# Fitting a helical minibinder to a HIT domain-containing protein

The surface this minibinder covers on its target, a HIT domain-containing protein, is built largely from loops, with strands and short helical stretches contributing. Acidic side chains and exposed backbone lie alongside aromatic rings and a cluster of leucines.

The target sequence: MECLGCKLANEEEIIYKVYEDDYVTCFLDHAPFYTGHTLIVPKQHVVEVDELDDCVAKAIMDASKVIAKAIKLLYKPDGITIYQNGGIFNELTHYHMHVVPRYKERSFAEFYTVQPGEQQNHNFEETKNLLKEAIEKIIHSEKV

The starting binder, 72 residues long: GRRETPAEAREFRARLRELRREYAELAPGLSDVDRSQLEFALMQAHETVQWGTAAKARRALREMRERLDRFQ

A model of the two together, with the target as the first chain:
Amino acid sequence: MECLGCKLANEEEIIYKVYEDDYVTCFLDHAPFYTGHTLIVPKQHVVEVDELDDCVAKAIMDASKVIAKAIKLLYKPDGITIYQNGGIFNELTHYHMHVVPRYKERSFAEFYTVQPGEQQNHNFEETKNLLKEAIEKIIHSEKV
Amino acid sequence: GRRETPAEAREFRARLRELRREYAELAPGLSDVDRSQLEFALMQAHETVQWGTAAKARRALREMRERLDRFQ
Repeated sequence: MECLGCKLANEEEIIYKVYEDDYVTCFLDHAPFYTGHTLIVPKQHVVEVDELDDCVAKAIMDASKVIAKAIKLLYKPDGITIYQNGGIFNELTHYHMHVVPRYKERSFAEFYTVQPGEQQNHNFEETKNLLKEAIEKIIHSEKV
Repeated sequence: GRRETPAEAREFRARLRELRREYAELAPGLSDVDRSQLEFALMQAHETVQWGTAAKARRALREMRERLDRFQ
């Protein structure tokens, strides 16, 4: 099957990968709401949240925890929003979880590293490298 | 449906960025309900721009523009 989600998760399409394990690949959203906006995508083809087997569901949640910690370390958001779209609203037709840093209205204006119009200054390569490094540090410190 | 061309992809992403910028300027003056509804709409528009067909993306961007214009 020619599933774009499968291709992304198995690196048959170009991505800015920040983390992966046996079940999931995590990479930067290419039109981020805020710097650090990350997608978690299972390597197996699955569409809806209620179709995830337990091992894949656990891997997705574990990845979200590490990514959230890395985002907090780097960007100091006021919170993290995690969401997924289902049914007709899942335009990829492959499960993907969004992990998005959030800021208060005033904090957004004062602290937003991607200000209105600042997408022109966004450096995906740099963001990828910063997130990869932060994730590696978090994983290493939690294992020792 | 047909995926966007590279030129369309650049256009759609630019239009989405402009909508996000305008929202950010409006947001401090909005009620909590209006902020939540507009942010949800922006999240849906982003999904459609990222993964949808060119026709869906164009429609989503037009509808988002109309929604924001109501707060001018």

All structures and changes in binding described here come from computation, not measurement.

At the start, binder helix 1 lays Arg13 and Arg20 along the target loop from His30 to Phe33. On helix 2, Glu39 pairs with target Arg102, His46 and Gln50 hydrogen-bond to target Asp29, Glu47 reaches target His96, and Trp51 meets the leucines. Helix 3 adds a salt bridge from Lys56 to target Glu91.

Each round makes replacements in the parent, the best design so far. Residues belong to the binder unless assigned to the target.

## Round 1: Thr48Val

Thr48Val yields a binder predicted to be equivalent to the parent. On helix 2, threonine only grazes target Glu91, whereas the similarly shaped valine packs against it, and Trp51 gains a hydrogen bond to target His96. Neither brings a clear benefit, so threonine stays.

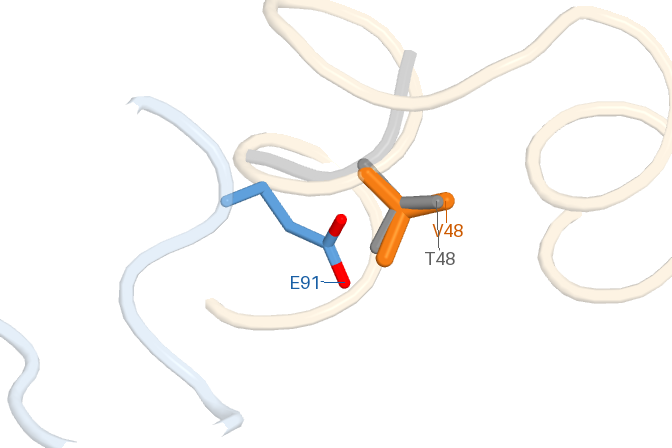
Thr48Val beside target Glu91, with the old side chain in gray, the new one in orange and the target in blue. Here and below, any dashes link polar atoms that lie close in one sampled model; some don't hold up in repeat predictions, and the text doesn't count them.

## Round 2: Leu16Arg and Arg21Pro

After Leu16Arg and Arg21Pro, the binder is expected to hold the target more loosely than the parent does. Neither original residue has a steady target contact, and the variant cannot be placed reliably. Proline may disrupt helix 1, or the new charge may be unwelcome; both are discarded.

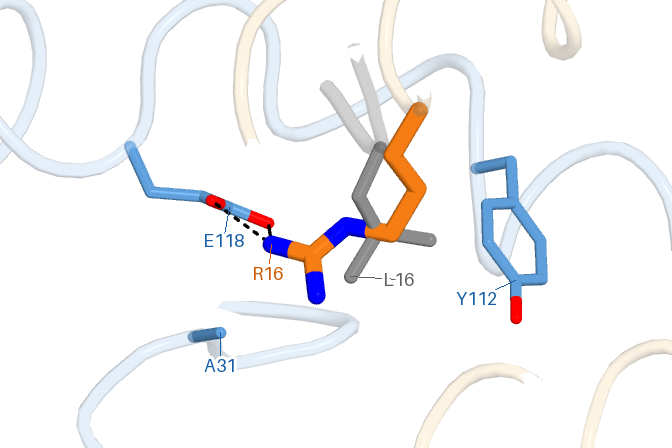
Leu16Arg with target Ala31, Tyr112 and Glu118.

## Round 3: Glu25Arg

Glu25Arg leaves predicted affinity about where it is. Neither side chain engages the target steadily from this helix 1 position, which may explain why reversing the charge matters so little. Gln50 picks up a contact with target His30, but the parent stands.

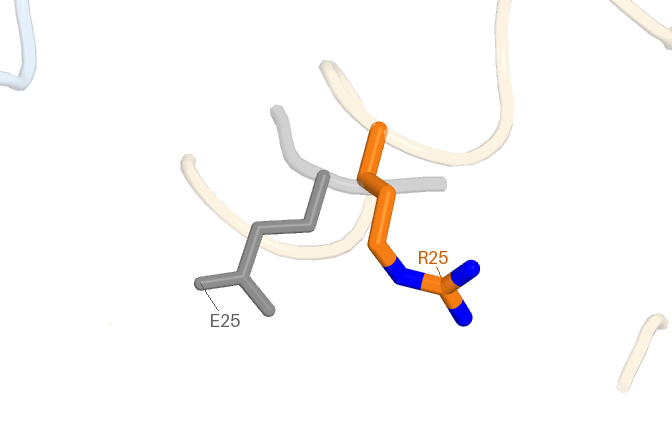
Glu25Arg, with no target residue near enough to draw.

## Round 4: Gln50Arg

For Gln50Arg, the computed effect on binding is unfavorable. Glutamine hydrogen-bonds to target Asp29, and although arginine looks a natural partner for that acid, the variant has no dependable pose. Perhaps the longer side chain does not fit. We keep glutamine.

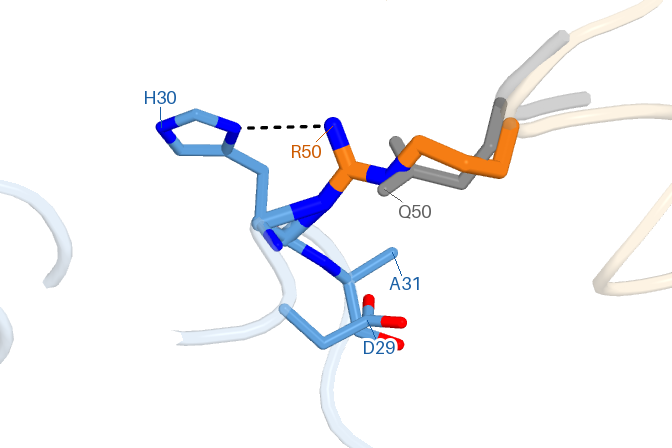
Gln50Arg with target Asp29, His30 and Ala31.

## Round 5: Leu16Phe

The Leu16Phe variant is a keeper, predicted to bind better. Leucine has no steady partner, but phenylalanine reaches target Phe33, and this aromatic packing probably supplies the gain. Nearby, Arg13 settles against target Ala31, while Arg20 trades a backbone hydrogen bond at target Ala31 for one at target Phe33.

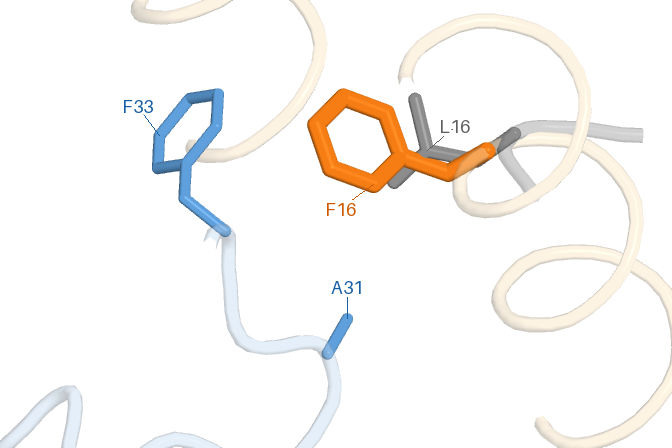
Leu16Phe with target Ala31 and Phe33.

## Round 6: Arg21Leu and Glu25Arg

Arg21Leu and Glu25Arg together yield a tighter binder in the prediction, and both carry forward. Arg21 only brushes target Tyr112, whereas leucine makes a hydrophobic contact with target Phe111. Position 25 still has no steady partner. Since Glu25Arg alone is neutral in round 3, leucine is the likelier contributor, though the parent has changed in between.

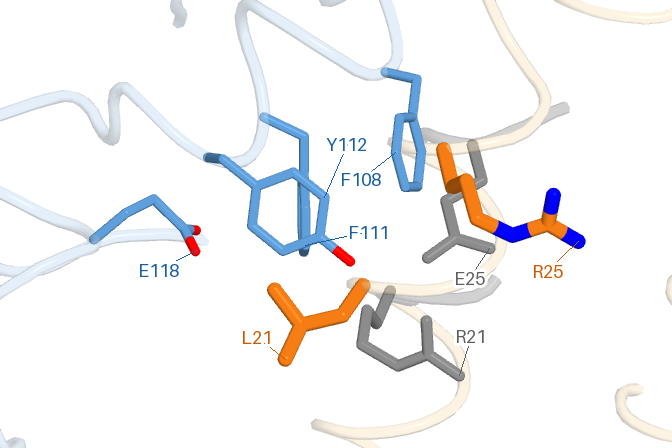
Arg21Leu and Glu25Arg with target Phe108, Phe111, Tyr112 and Glu118.

## Round 7: Arg3Met and Pro28Asp

After Arg3Met and Pro28Asp, the modelled hold is looser than the parent's. In the binder's opening loop, methionine loses arginine's faint contact with target Leu4. On helix 1, aspartate retains proline's packing against target Glu105 and adds a hydrogen bond to the backbone of target Ser107. Repulsion between the acids may outweigh that bond, but either replacement could be responsible, and neither is kept.

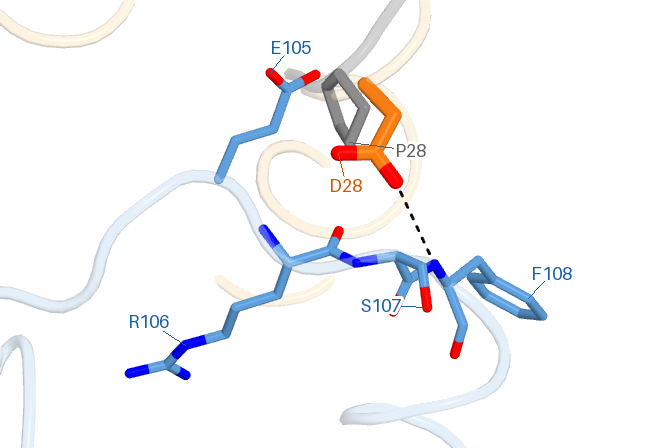
Pro28Asp with target Glu105, Arg106, Ser107 and Phe108.

## Round 8: Pro28Leu, Ser36Gly and Thr48Val

Pro28Leu, Ser36Gly and Thr48Val improve predicted affinity, giving a new parent. Where proline meets only target Glu105, leucine lies along target Glu105, Arg106 and Ser107, and neighboring Ala27 now touches that glutamate too. Position 36 has no steady contact either way, and Val48 again packs against target Glu91. The wider loop coverage is an attractive explanation, but this round cannot apportion credit.

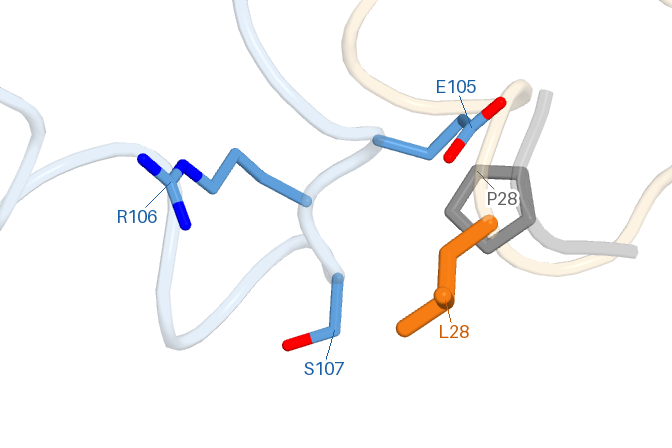
Pro28Leu with target Glu105, Arg106 and Ser107.

## Round 9: Phe40Met

The computed verdict on Phe40Met is neutral. Neither the ring nor the flexible thioether makes a lasting target contact from this helix 2 position, so the interface presumably has little to gain or lose. Phenylalanine stays.

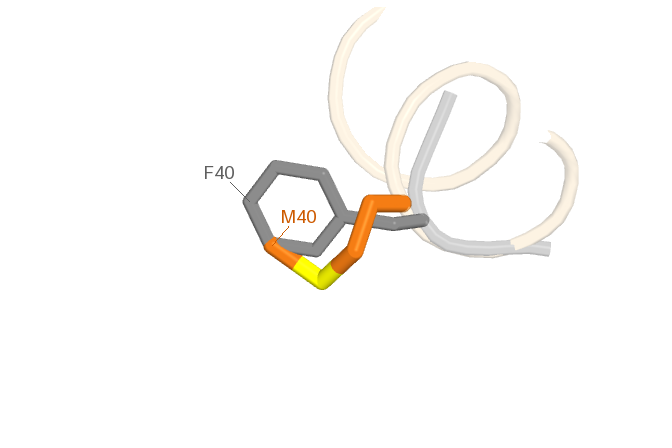
Phe40Met, with no target residue within drawing distance.

## Round 10: Arg20Glu, Leu21Ile and Leu28Phe

The variant with Arg20Glu, Leu21Ile and Leu28Phe is one to drop, predicted to bind far worse. Glu20 still leans on target Phe33 but loses arginine's hydrogen bond to its backbone. Position 21 shifts from target Gln120, its partner in this parent, to target Pro116. Phe28 reaches only target Glu105. Helix 1 thus changes its grip in three places, any of which could matter.

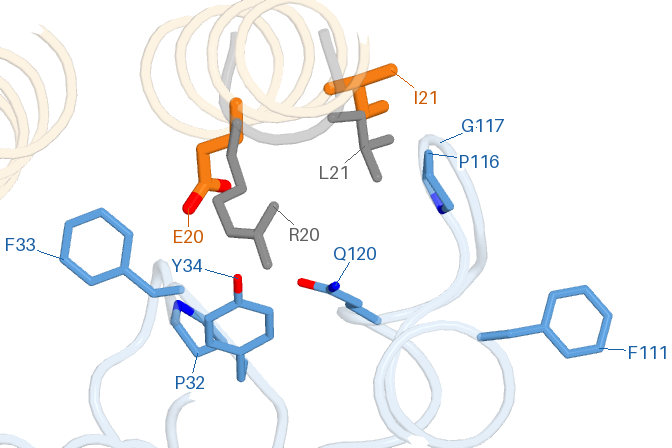
Arg20Glu and Leu21Ile with target residues including Phe33, Phe111, Pro116 and Gln120.

## Round 11: Leu42Ile

Leu42Ile yields a much looser binder in the model and is rejected. On helix 2, isoleucine actually packs against target Phe33, which leucine hardly reaches. However, Ala27 loses target Glu105, and Leu28 loses target Arg106 and Ser107. Branching closer to the backbone may alter how the helices sit together, displacing the end of helix 1.

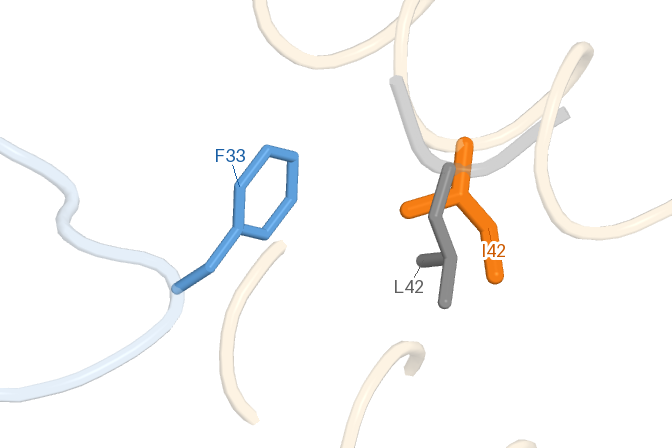
Leu42Ile beside target Phe33.

## Round 12: Arg20Glu, Ala24Gly and Arg25Pro

After Arg20Glu, Ala24Gly and Arg25Pro, the binder is expected to hold on far more loosely. Position 20 again loses its backbone hydrogen bond, Gly24 gives up a light touch on target Phe111, and Pro25 lacks the packing that Arg25 now makes against target Phe108. Leu28 also slips off target Arg106 and Ser107. Glycine and proline both tend to destabilize helices, which may compound these losses. The parent stands.

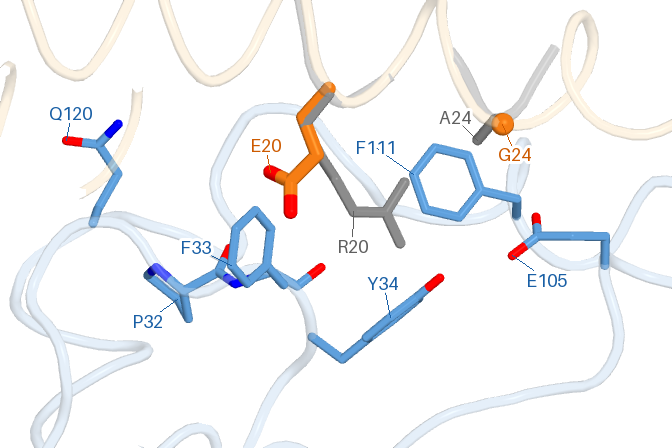
Arg20Glu and Ala24Gly with target residues including Phe33, Glu105 and Phe111.

## Round 13: Phe16Leu and Arg25Glu

Phe16Leu and Arg25Glu, both reversions, sharply weaken predicted affinity. Leu16 loses target Phe33 and merely skims target Ala31, while Glu25 loses target Phe108. Ala27 and Leu28 also shed contacts, although Gln44 gains one with target Phe89. This agrees with round 5 on the value of Phe16, without excluding a role for Arg25, and both stay.

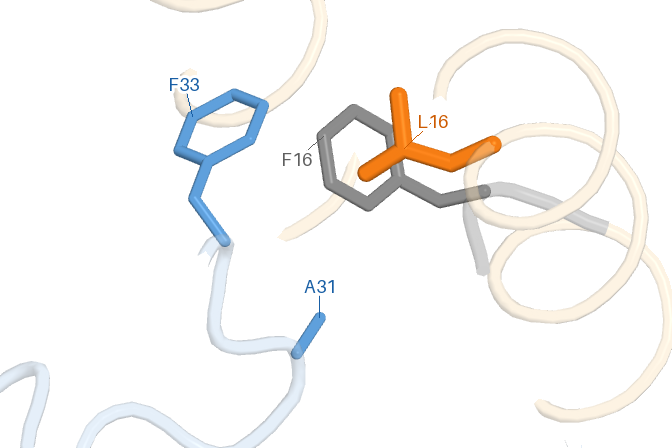
Phe16Leu with target Ala31 and Phe33.

## Round 14: Arg25Phe, Arg35Ser and Trp51Asn

For Arg25Phe, Arg35Ser and Trp51Asn, the prediction is strongly unfavorable. In the parent, Arg25 rests on target Phe108, Arg35 forms a salt bridge with target Glu105, and Trp51 nestles among target Leu4, Leu8, Leu39, Glu91 and Leu92. Small polar residues seem unlikely to replace that bridge or the indole's broad face, but there is no trustworthy pose to inspect. None is retained.

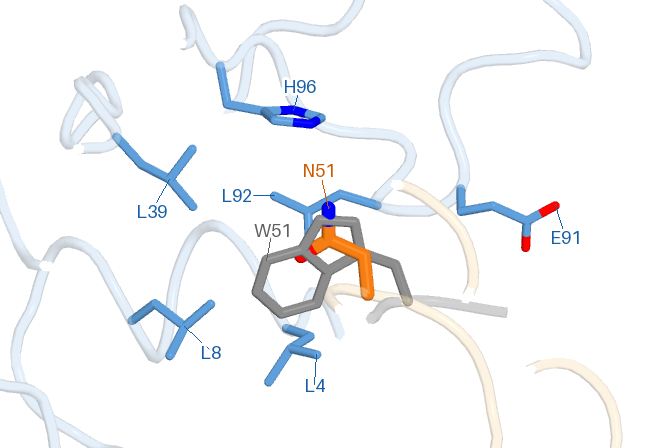
Trp51Asn with target Leu4, Leu8, Leu39, Glu91, Leu92 and His96.

## Round 15: Val48Arg and Trp51Ile

The variant with Val48Arg and Trp51Ile is dropped, with much worse computed binding. Its placement is uncertain, so we cannot tell whether Arg48 would pair with target Glu91, which valine touches. Isoleucine is hydrophobic but may be too small to span the target leucines as tryptophan does. As in round 14, the effect of losing Trp51 is not isolated.

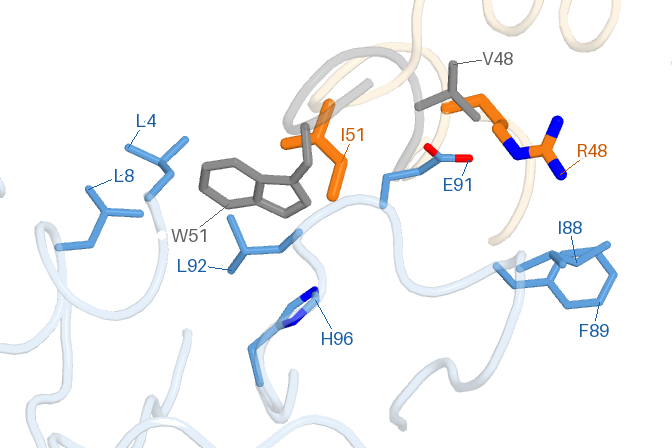
Trp51Ile and Val48Arg with target residues including Leu4, Leu8, Phe89, Glu91 and Leu92.

## Round 16: Leu28Lys and Lys56Asp

Leu28Lys and Lys56Asp yield a binder predicted to be looser, and neither carries forward. Lys28 only grazes target Glu105 and Arg106, where leucine packs closely. On helix 3, Asp56 turns a salt bridge with target Glu91 into an encounter between like charges. Both changes plausibly cost something.

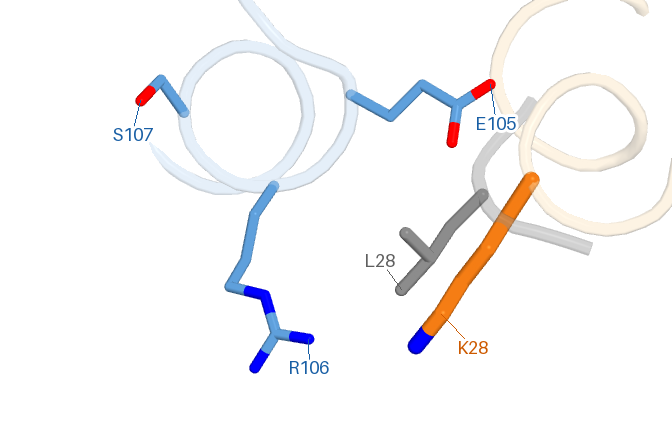
Leu28Lys with target Glu105, Arg106 and Ser107.

## Round 17: Arg35Lys and Gln50His

After Arg35Lys and Gln50His, the modelled grip is far weaker than the parent's. Lysine preserves the salt bridge to target Glu105 but not arginine's packing. Histidine touches target Asp29 and His30, hydrogen-bonding to the latter, while glutamine's bond to target Asp29 and contact with target Ala31 disappear. Gln44 gains target Phe89. Retaining charge and polarity is apparently not enough, and the pair is discarded.

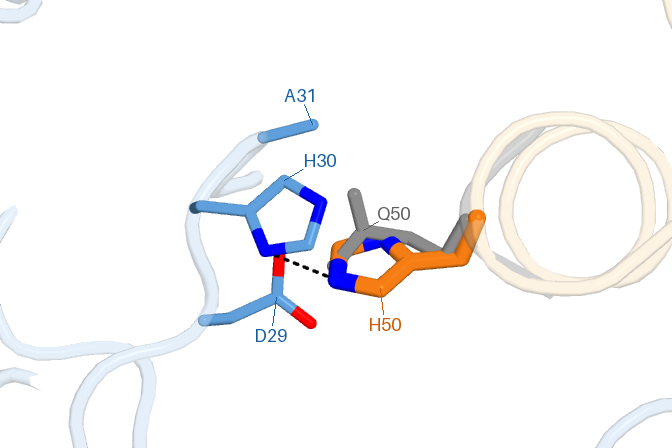
Gln50His with target Asp29, His30 and Ala31.

## Round 18: Leu28Asp

Leu28Asp greatly weakens predicted affinity. Aspartate keeps no steady contact with the target's Glu105 to Ser107 loop, and both Ala27 and Arg35 stop packing against target Glu105. This single replacement shows that position 28 itself matters: a short acid probably offers too little nonpolar surface and repels the glutamate. Leucine stays.

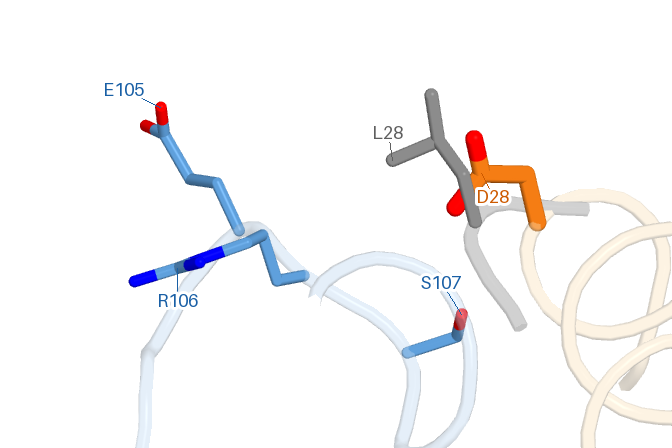
Leu28Asp with target Glu105, Arg106 and Ser107.

## Round 19: Ala27Glu and Glu47Ile

The computed call on Ala27Glu and Glu47Ile is strongly unfavorable, and neither is kept. Ala27 sits against target Glu105, where another acid could be repelled. Glu47 hydrogen-bonds to target His96 and the backbone of target Glu91, which an isoleucine side chain cannot do. Without a reliable pose, both explanations remain inferences.

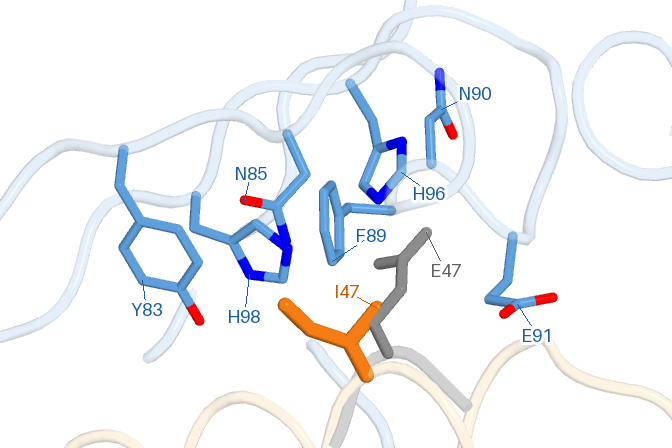
Glu47Ile with target residues including Tyr83, Asn85, Glu91, His96 and His98.

## The resulting design

The best design is the one from round 8, predicted to bind far better than the start and with a confidently modelled interface. It carries Leu16Phe, Arg21Leu, Glu25Arg, Pro28Leu, Ser36Gly and Thr48Val.

Its sequence: GRRETPAEAREFRARFRELRLEYARLALGLSDVDRGQLEFALMQAHEVVQWGTAAKARRALREMRERLDRFQ

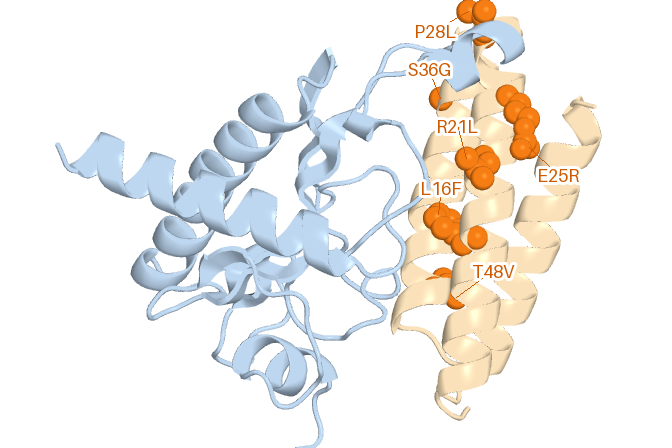
The whole final complex, with the target in pale blue, the binder in pale orange and side chains that differ from the start as orange spheres.

## What this target wants

Along helix 1, the predictions favor well-fitted nonpolar side chains: an aromatic ring at 16 against target Phe33, and leucine at 28 along target Glu105 to Ser107. Single replacements support both positions. Combined replacements also point to leucine at 21, arginine at 20 bonding to the backbone of target Phe33, and possibly arginine at 25 on target Phe108.

On helix 2, the favored arrangement is specific polar partners beside a large aromatic anchor. Arg35 pairs with target Glu105, Glu47 bonds to target Glu91 and His96, Gln50 bonds to target Asp29, and Trp51 covers the leucine cluster, while Lys56 on helix 3 complements target Glu91. Of these, only Gln50 is tested alone. Glu39, Met43 and His46 also make contacts but are never varied.

The predictions argue against acids facing target Glu105 or Glu91, small residues at 51, and proline or glycine in the middle of helix 1, although most of that evidence comes from combined replacements. They also favor leucine over isoleucine at 42, where a conservative swap gains a local contact yet loses packing elsewhere.